# Fitting a minibinder to peptide deformylase

A tryptophan stands out at this site on peptide deformylase from Rickettsia canadensis. Its broad ring, carried on a target helix, met side chains from two helices of a 66-residue starting minibinder.

Target sequence: MSILPIVTAPDERLKQKSHRVLEVTDQTRKFMDDMLKTMYHEDAAGLAAVQVGILKRILVIDIKDHDPVERPKDFYPLFIVNPDIIDKSEELVTANEGCISVPRQRVEVARPESIKIKYLDYHNKQQELEANDWLARVIQHEYDHLEGKLMIDYLSSLKRDVVLRKLKKLKNNIV

Starting binder: SVSERLAKYSPSFLRMARRYLQKQARKALRKAKTEEEKREAREALNVSEEDLLAVAELHDRFSRNL

In silico complex, binder last:
Amino acid sequence: MSILPIVTAPDERLKQKSHRVLEVTDQTRKFMDDMLKTMYHEDAAGLAAVQVGILKRILVIDIKDHDPVERPKDFYPLFIVNPDIIDKSEELVTANEGCISVPRQRVEVARPESIKIKYLDYHNKQQELEANDWLARVIQHEYDHLEGKLMIDYLSSLKRDVVLRKLKKLKNNIV
Amino acid sequence: SVSERLAKYSPSFLRMARRYLQKQARKALRKAKTEEEKREAREALNVSEEDLLAVAELHDRFSRNL
């Protein structure tokens, strides 16, 4: 397993829609294992494949220490391939978000309190999951990455442009 | 004050934080073996402003890298 390089804004790949995976194979699992190791290395709650430069609809998530719901043994880490959000609550929660691909930025984002998703798991099996609270927020944050959407896209265009200029300066100064 | 520090969070977030603490308390109640543990878990259901602030600050750290 290896640590994969993180893609940061304003990299154009973060604006692109990720492609569905035909099926979960041994090659897919090896990549997801690398994503998971990368996620832990970055101390992140989740990671989308595009954040490591691969435009595939693959997420990894581990919020075991923050999930109050009793889960089956080995529920975390979550491996989520080809997710489809099939239901969303009317209730919204507005909370502050940060992202390793948008360094040093925090954005208030309103999101459905709960969602229901369909996906393929690590073993290529179809799953449904009903998530609420923090799990719902993390899944939606990561799902946005698969749609080419960042948390800063919820800002006004003026505020978003200010953030993008800061990120461009940060990237140029780290050369 | 605690109330002033809490005012920076949205009402919907504080509702979610309260539910989070209540879920943790209910989980503790299901696992409680002694009457003392049961009483502590039931008391935790009455979420204080100090508890809300502590969880809100925990979630600030948690949400740094979603």

All structures and binding effects described here were predicted by computer, and none was measured.

The binder's second helix ran past that tryptophan, W134, and the target's acidic E70, E91 and D133. Its fourth helix led into a tail lying against the target loops around A45 and G98. Each design made swaps in the best binder so far, called the baseline.

## The two contact helices

K27R+K31H gave a better predicted binder and became the baseline. On the second helix, R27 rested against target E70 as the lysine had, while H31 turned a glancing contact with E70 into a hydrogen bond. That bond may have contributed, though binder D60 also gained a salt bridge to target R106.

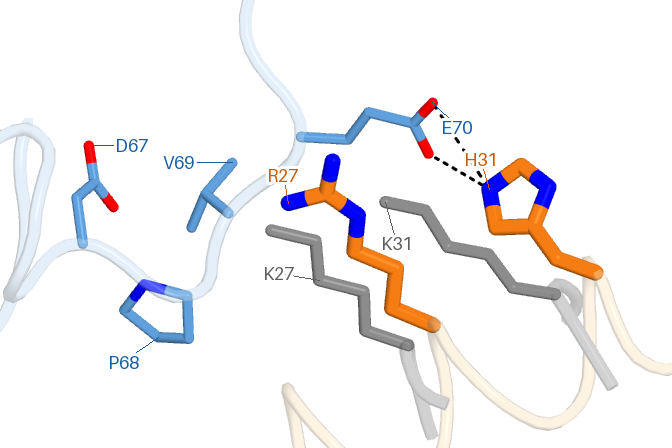
K27R+K31H beside target P68 and E70, with old side chains in gray, new ones in orange and target residues in blue. In every panel, a dashed line is a polar contact in that particular model; a bond that most other predictions lack is treated as absent in the text.

R15K+H59Q+F62L made the modelled interaction much weaker. K15 lost the arginine's salt bridge to target E91. On the fourth helix, Q59 preserved the contacts with target W134, but L62 no longer reached target V138. Binder S10 and S12 also lost their hydrogen bonds to the backbone of target T94, leaving several possible causes.

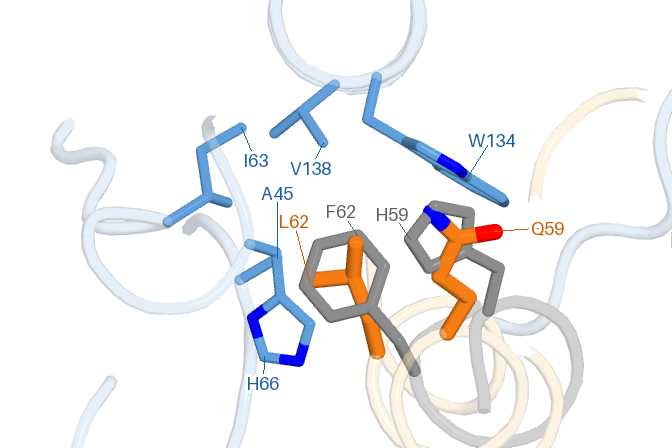
F62L and H59Q among target A45, I63, H66, W134 and V138.

Y9F+S63A was expected to help slightly, and both swaps were kept. Neither ring at binder position 9 made steady target contact. A63 gave up hydrogen bonds to target N96 and R106 but retained its backbone bond to G98 and its contact with W134, suggesting that the serine hydroxyl was dispensable.

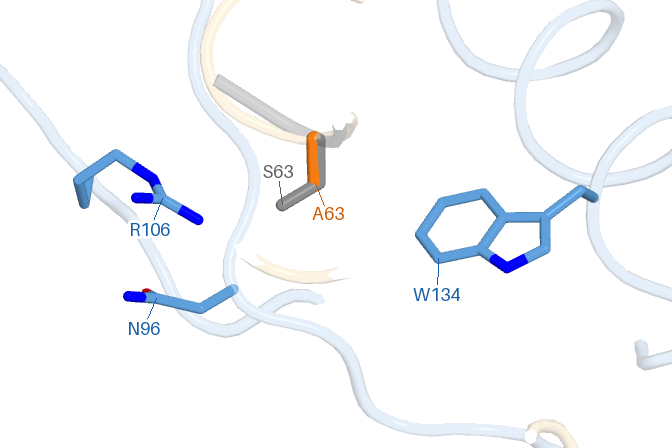
S63A with target N96, R106 and W134.

Y20M+R27N left predicted binding about the same, so the baseline stood. The flexible M20 stayed against target P68 and traded H66 for D133 and W134. N27 still touched target E70 and added a hydrogen bond to the P68 backbone, with no evident net benefit.

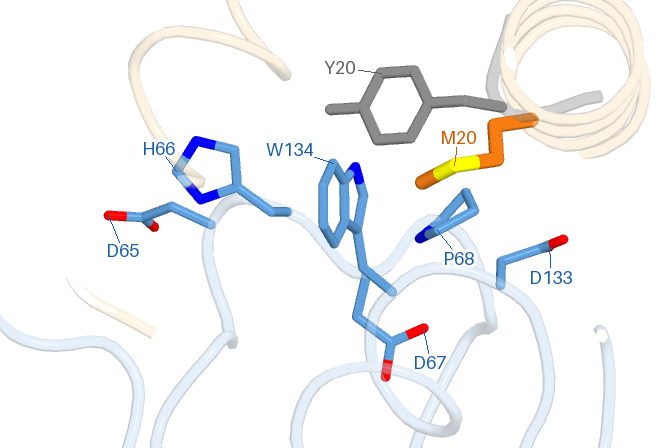
Y20M near target H66, P68, D133 and W134.

H59F+R64E produced a far poorer predicted binder. F59 lay against target H66 and W134 but could not make the histidine's hydrogen bond to W134. E64 replaced a like-charge encounter with target R106 by a salt bridge. That looked favorable locally, but farther away binder S10 and S12 lost their bonds to target T94, and binder F13 left target A95.

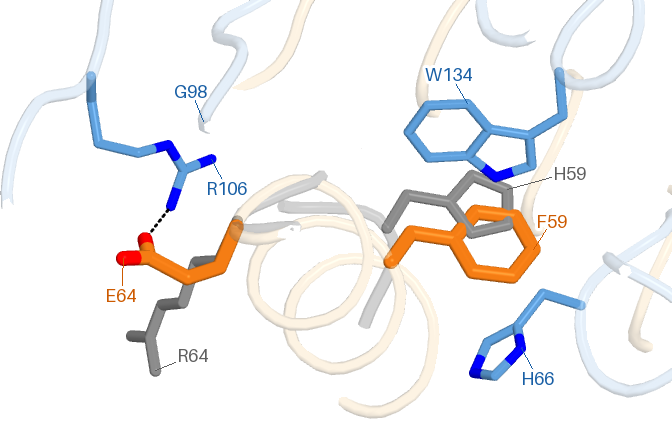
R64E and H59F with target H66, G98, R106 and W134.

Q24Y+A63T was also expected to hurt badly. Y24 made fuller contact with target P68, and T63 restored hydrogen bonds to target N96 and R106, while binder L66 lost touch with target W134. Perhaps a branched side chain fitted poorly at position 63, although the bulky tyrosine could not be ruled out.

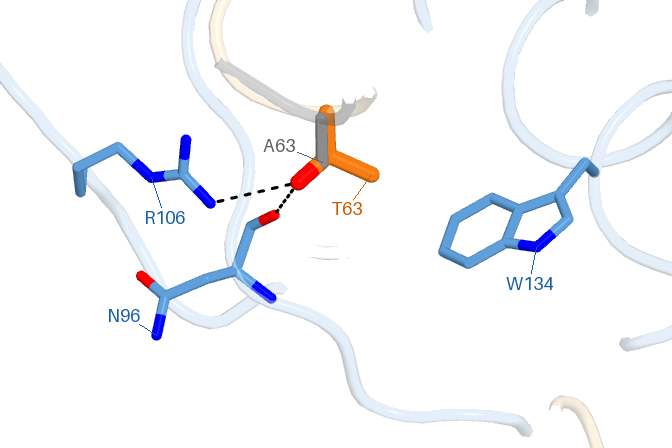
A63T beside target N96, R106 and W134.

## The tail and the second helix

With Q24L+N65F, the modelled interaction hardly changed, and neither swap was kept. L24 settled against target P68. In the tail, F65 exchanged a hydrogen bond to target E42 for contact with D43, while its backbone bond to target A45 survived.

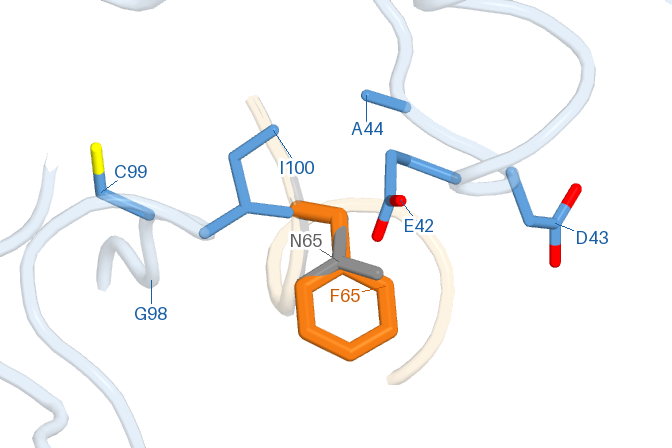
N65F with target E42, D43, A44 and I100.

S12M+M16F weakened predicted binding sharply. M12 reached target A95 and R137 but lacked the hydroxyl that had bonded to T94, and binder S10 lost its T94 bond too. F16 dropped the methionine's contact with target V93. The larger side chains may have unseated this end of the helix from the target strand.

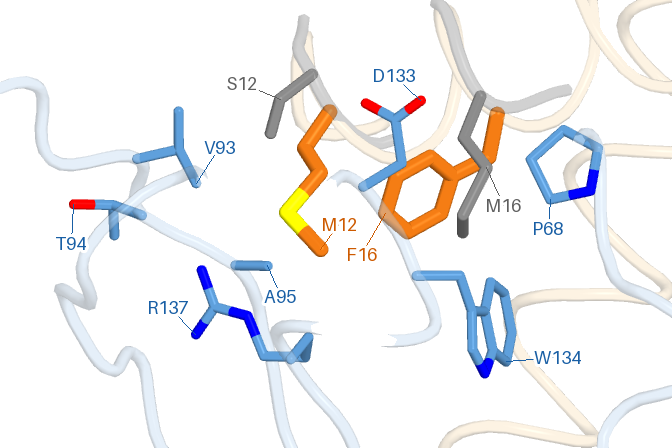
S12M+M16F near target V93, T94, A95 and W134, with the old binder laid onto the new pose.

R19N+R30K+R64E was a poorer predicted binder. Binder R19 had formed salt bridges with target E91 and D133, whereas the short, neutral N19 only grazed D133, a plausible cause. K30 maintained the bridge to target E70. E64 kept its backbone bond to target C99 but this time formed no bridge to R106.

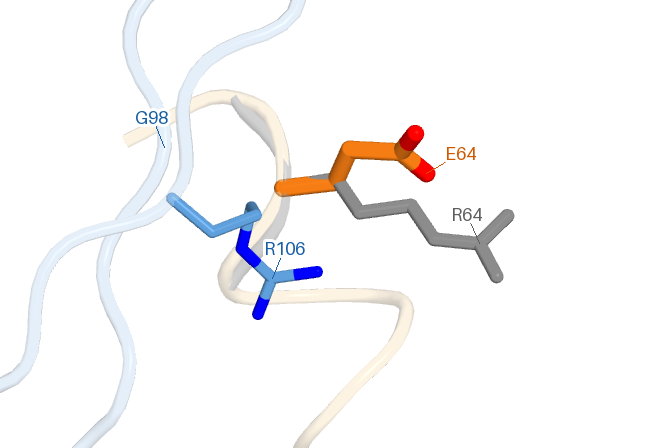
R64E beside target G98 and R106.

A17M+Q22L+S48T made the modelled interaction slightly stronger, and all three swaps entered the baseline. M17 reached from the second helix to target W134, which alanine had not steadily touched. Binder positions 22 and 48 had no lasting target contact before or after, making the added nonpolar packing a likely but unproven explanation.

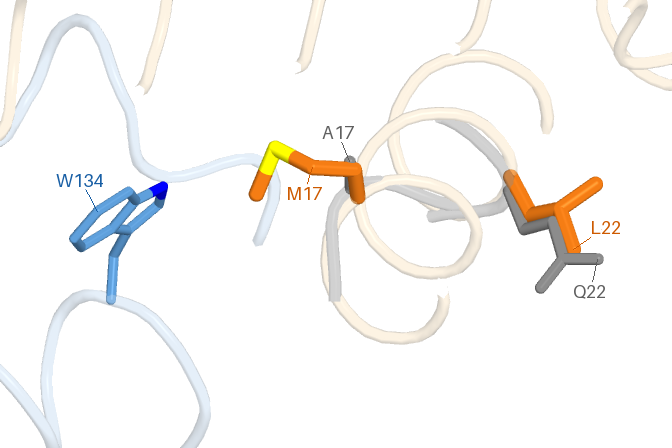
A17M and Q22L shown with target W134.

R27K+L66Y was expected to hurt considerably. K27 touched target E70 just as arginine had. At the binder's tip, Y66 gained contact with target V138 and a hydrogen bond to W134 but lost the backbone bond to G46. Binder F13 and M16 also came off W134, so accommodating the larger ring may have disturbed the wider fit.

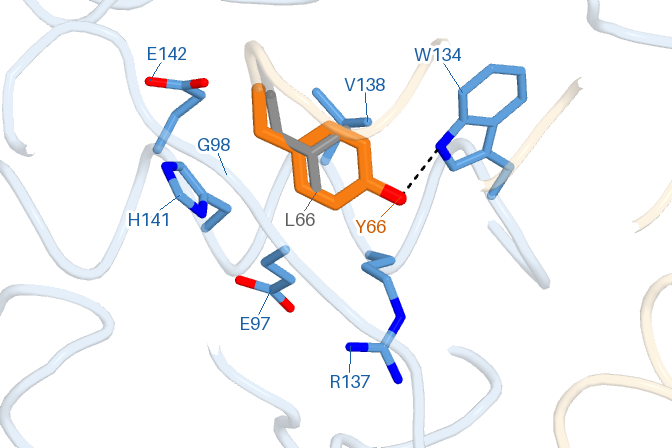
L66Y among target E97, G98, W134, R137, V138 and H141.

## Charged patches and the fourth helix

R27E+E50D+D51S made little difference to predicted binding and was set aside. E27 put a negative charge beside target E70, which lost its bonds to binder R30 and H31. Binder positions 50 and 51 remained without steady target contacts. The contacts did not explain why those losses cost so little.

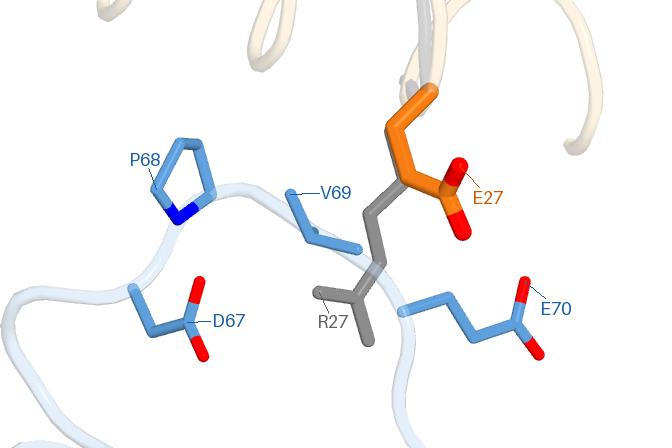
R27E beside the target loop from D67 to E70.

K8G+R64E likewise left the modelled interaction about level, and the baseline stayed. Binder position 8 had no steady partner either way. In this baseline R64 formed a salt bridge with target D43; E64 lost it but held the backbone bond to target C99.

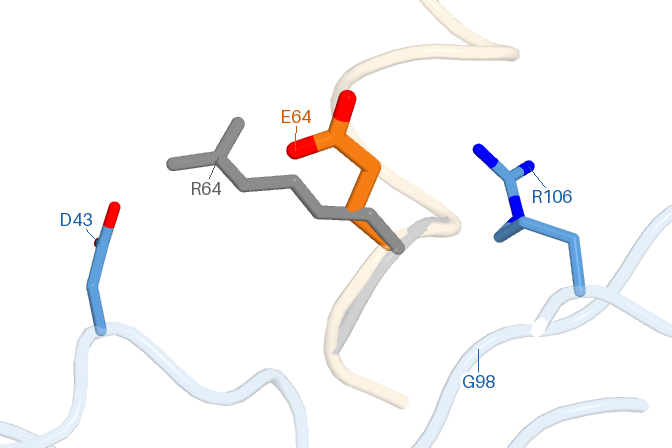
R64E with target D43, G98 and R106.

A54K+H59F+F62R was expected neither to help nor to hurt, and was not adopted. K54, like the alanine, made no stable target contact, and F59 lost the hydrogen bond to target W134. R62 abandoned packing against target A45, I63 and W134, but a salt bridge to D43 and a hydrogen bond to H66 may have compensated.

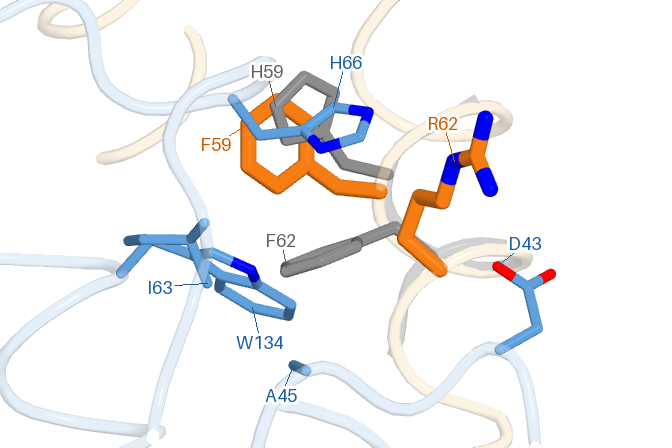
F62R and H59F among target D43, A45, I63, H66 and W134.

F62T+R64Q roughly matched the baseline as a predicted binder and did not replace it. Of the phenylalanine's partners, the small T62 kept only target H66, adding a hydrogen bond there. Q64 traded the bridge to target D43 for a hydrogen bond to R106. Polar contacts again seemed able to offset lost packing.

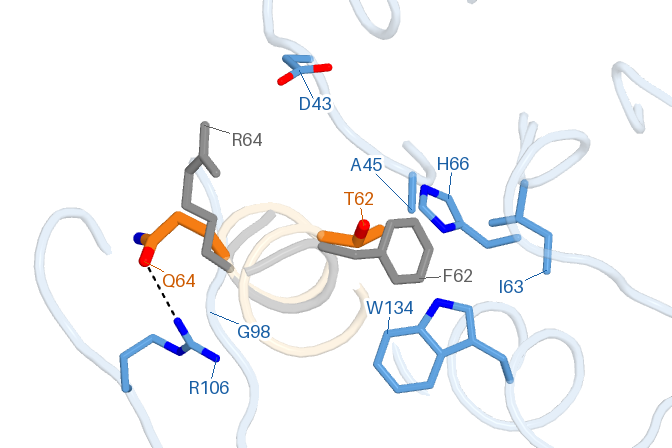
F62T+R64Q near target D43, H66, R106 and W134.

R19K+H59F weakened the modelled interaction. K19 kept the salt bridge to target D133 but switched from E91 to E113. F59 again lacked the hydrogen bond to target W134, and binder M17 slipped off that ring. Lysine may be an imperfect substitute for arginine's broad charged group, though neither swap was tested alone.

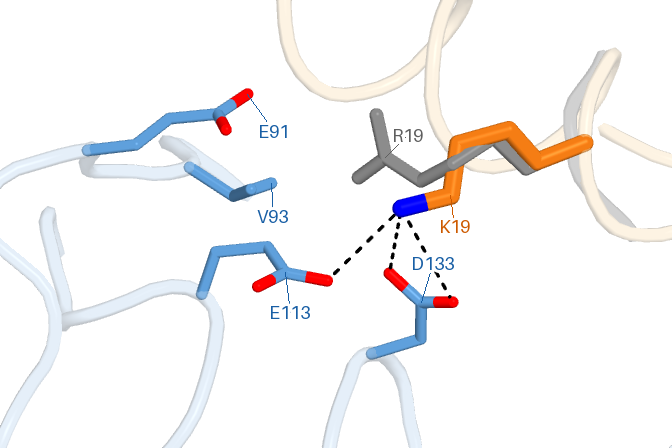
R19K with target E91, V93, E113 and D133.

## The whole interface

The best design carried Y9F+A17M+Q22L+K27R+K31H+S48T+S63A. It was a far better predicted binder than the start, with a confidently modelled interface.

Final binder: SVSERLAKFSPSFLRMMRRYLLKQARRALRHAKTEEEKREAREALNVTEEDLLAVAELHDRFARNL

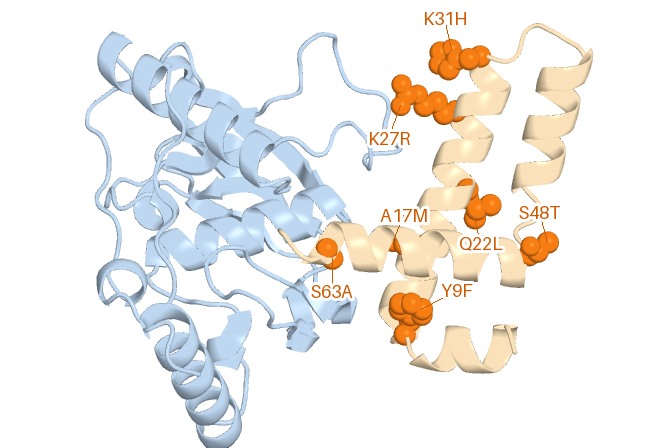
The final complex, with the target in pale blue, the binder in pale orange and side chains that differ from the start as orange spheres.

The predictions favored surrounding target W134 with nonpolar side chains, here binder F13, M16, M17, A63 and L66, alongside a hydrogen-bonding H59. They also favored serines at binder positions 10 and 12 bonded to target T94: every design that lost both bonds fared much worse. Arginine was preferred at position 19, between target E91 and D133, while R27 and H31 together suited the loop around target E70.

At the binder's far end, the models favored backbone bonds to target A45, G46, G98 and C99, with a small residue at position 63 and leucine at 66. Binder positions 27, 62, 64 and 65 accepted quite different chemistry in some combinations. The changes to avoid, judging from combined swaps, were extra bulk at 12, 16, 63 and 66 and the loss of arginine at 19, even when the replacement offered a new contact.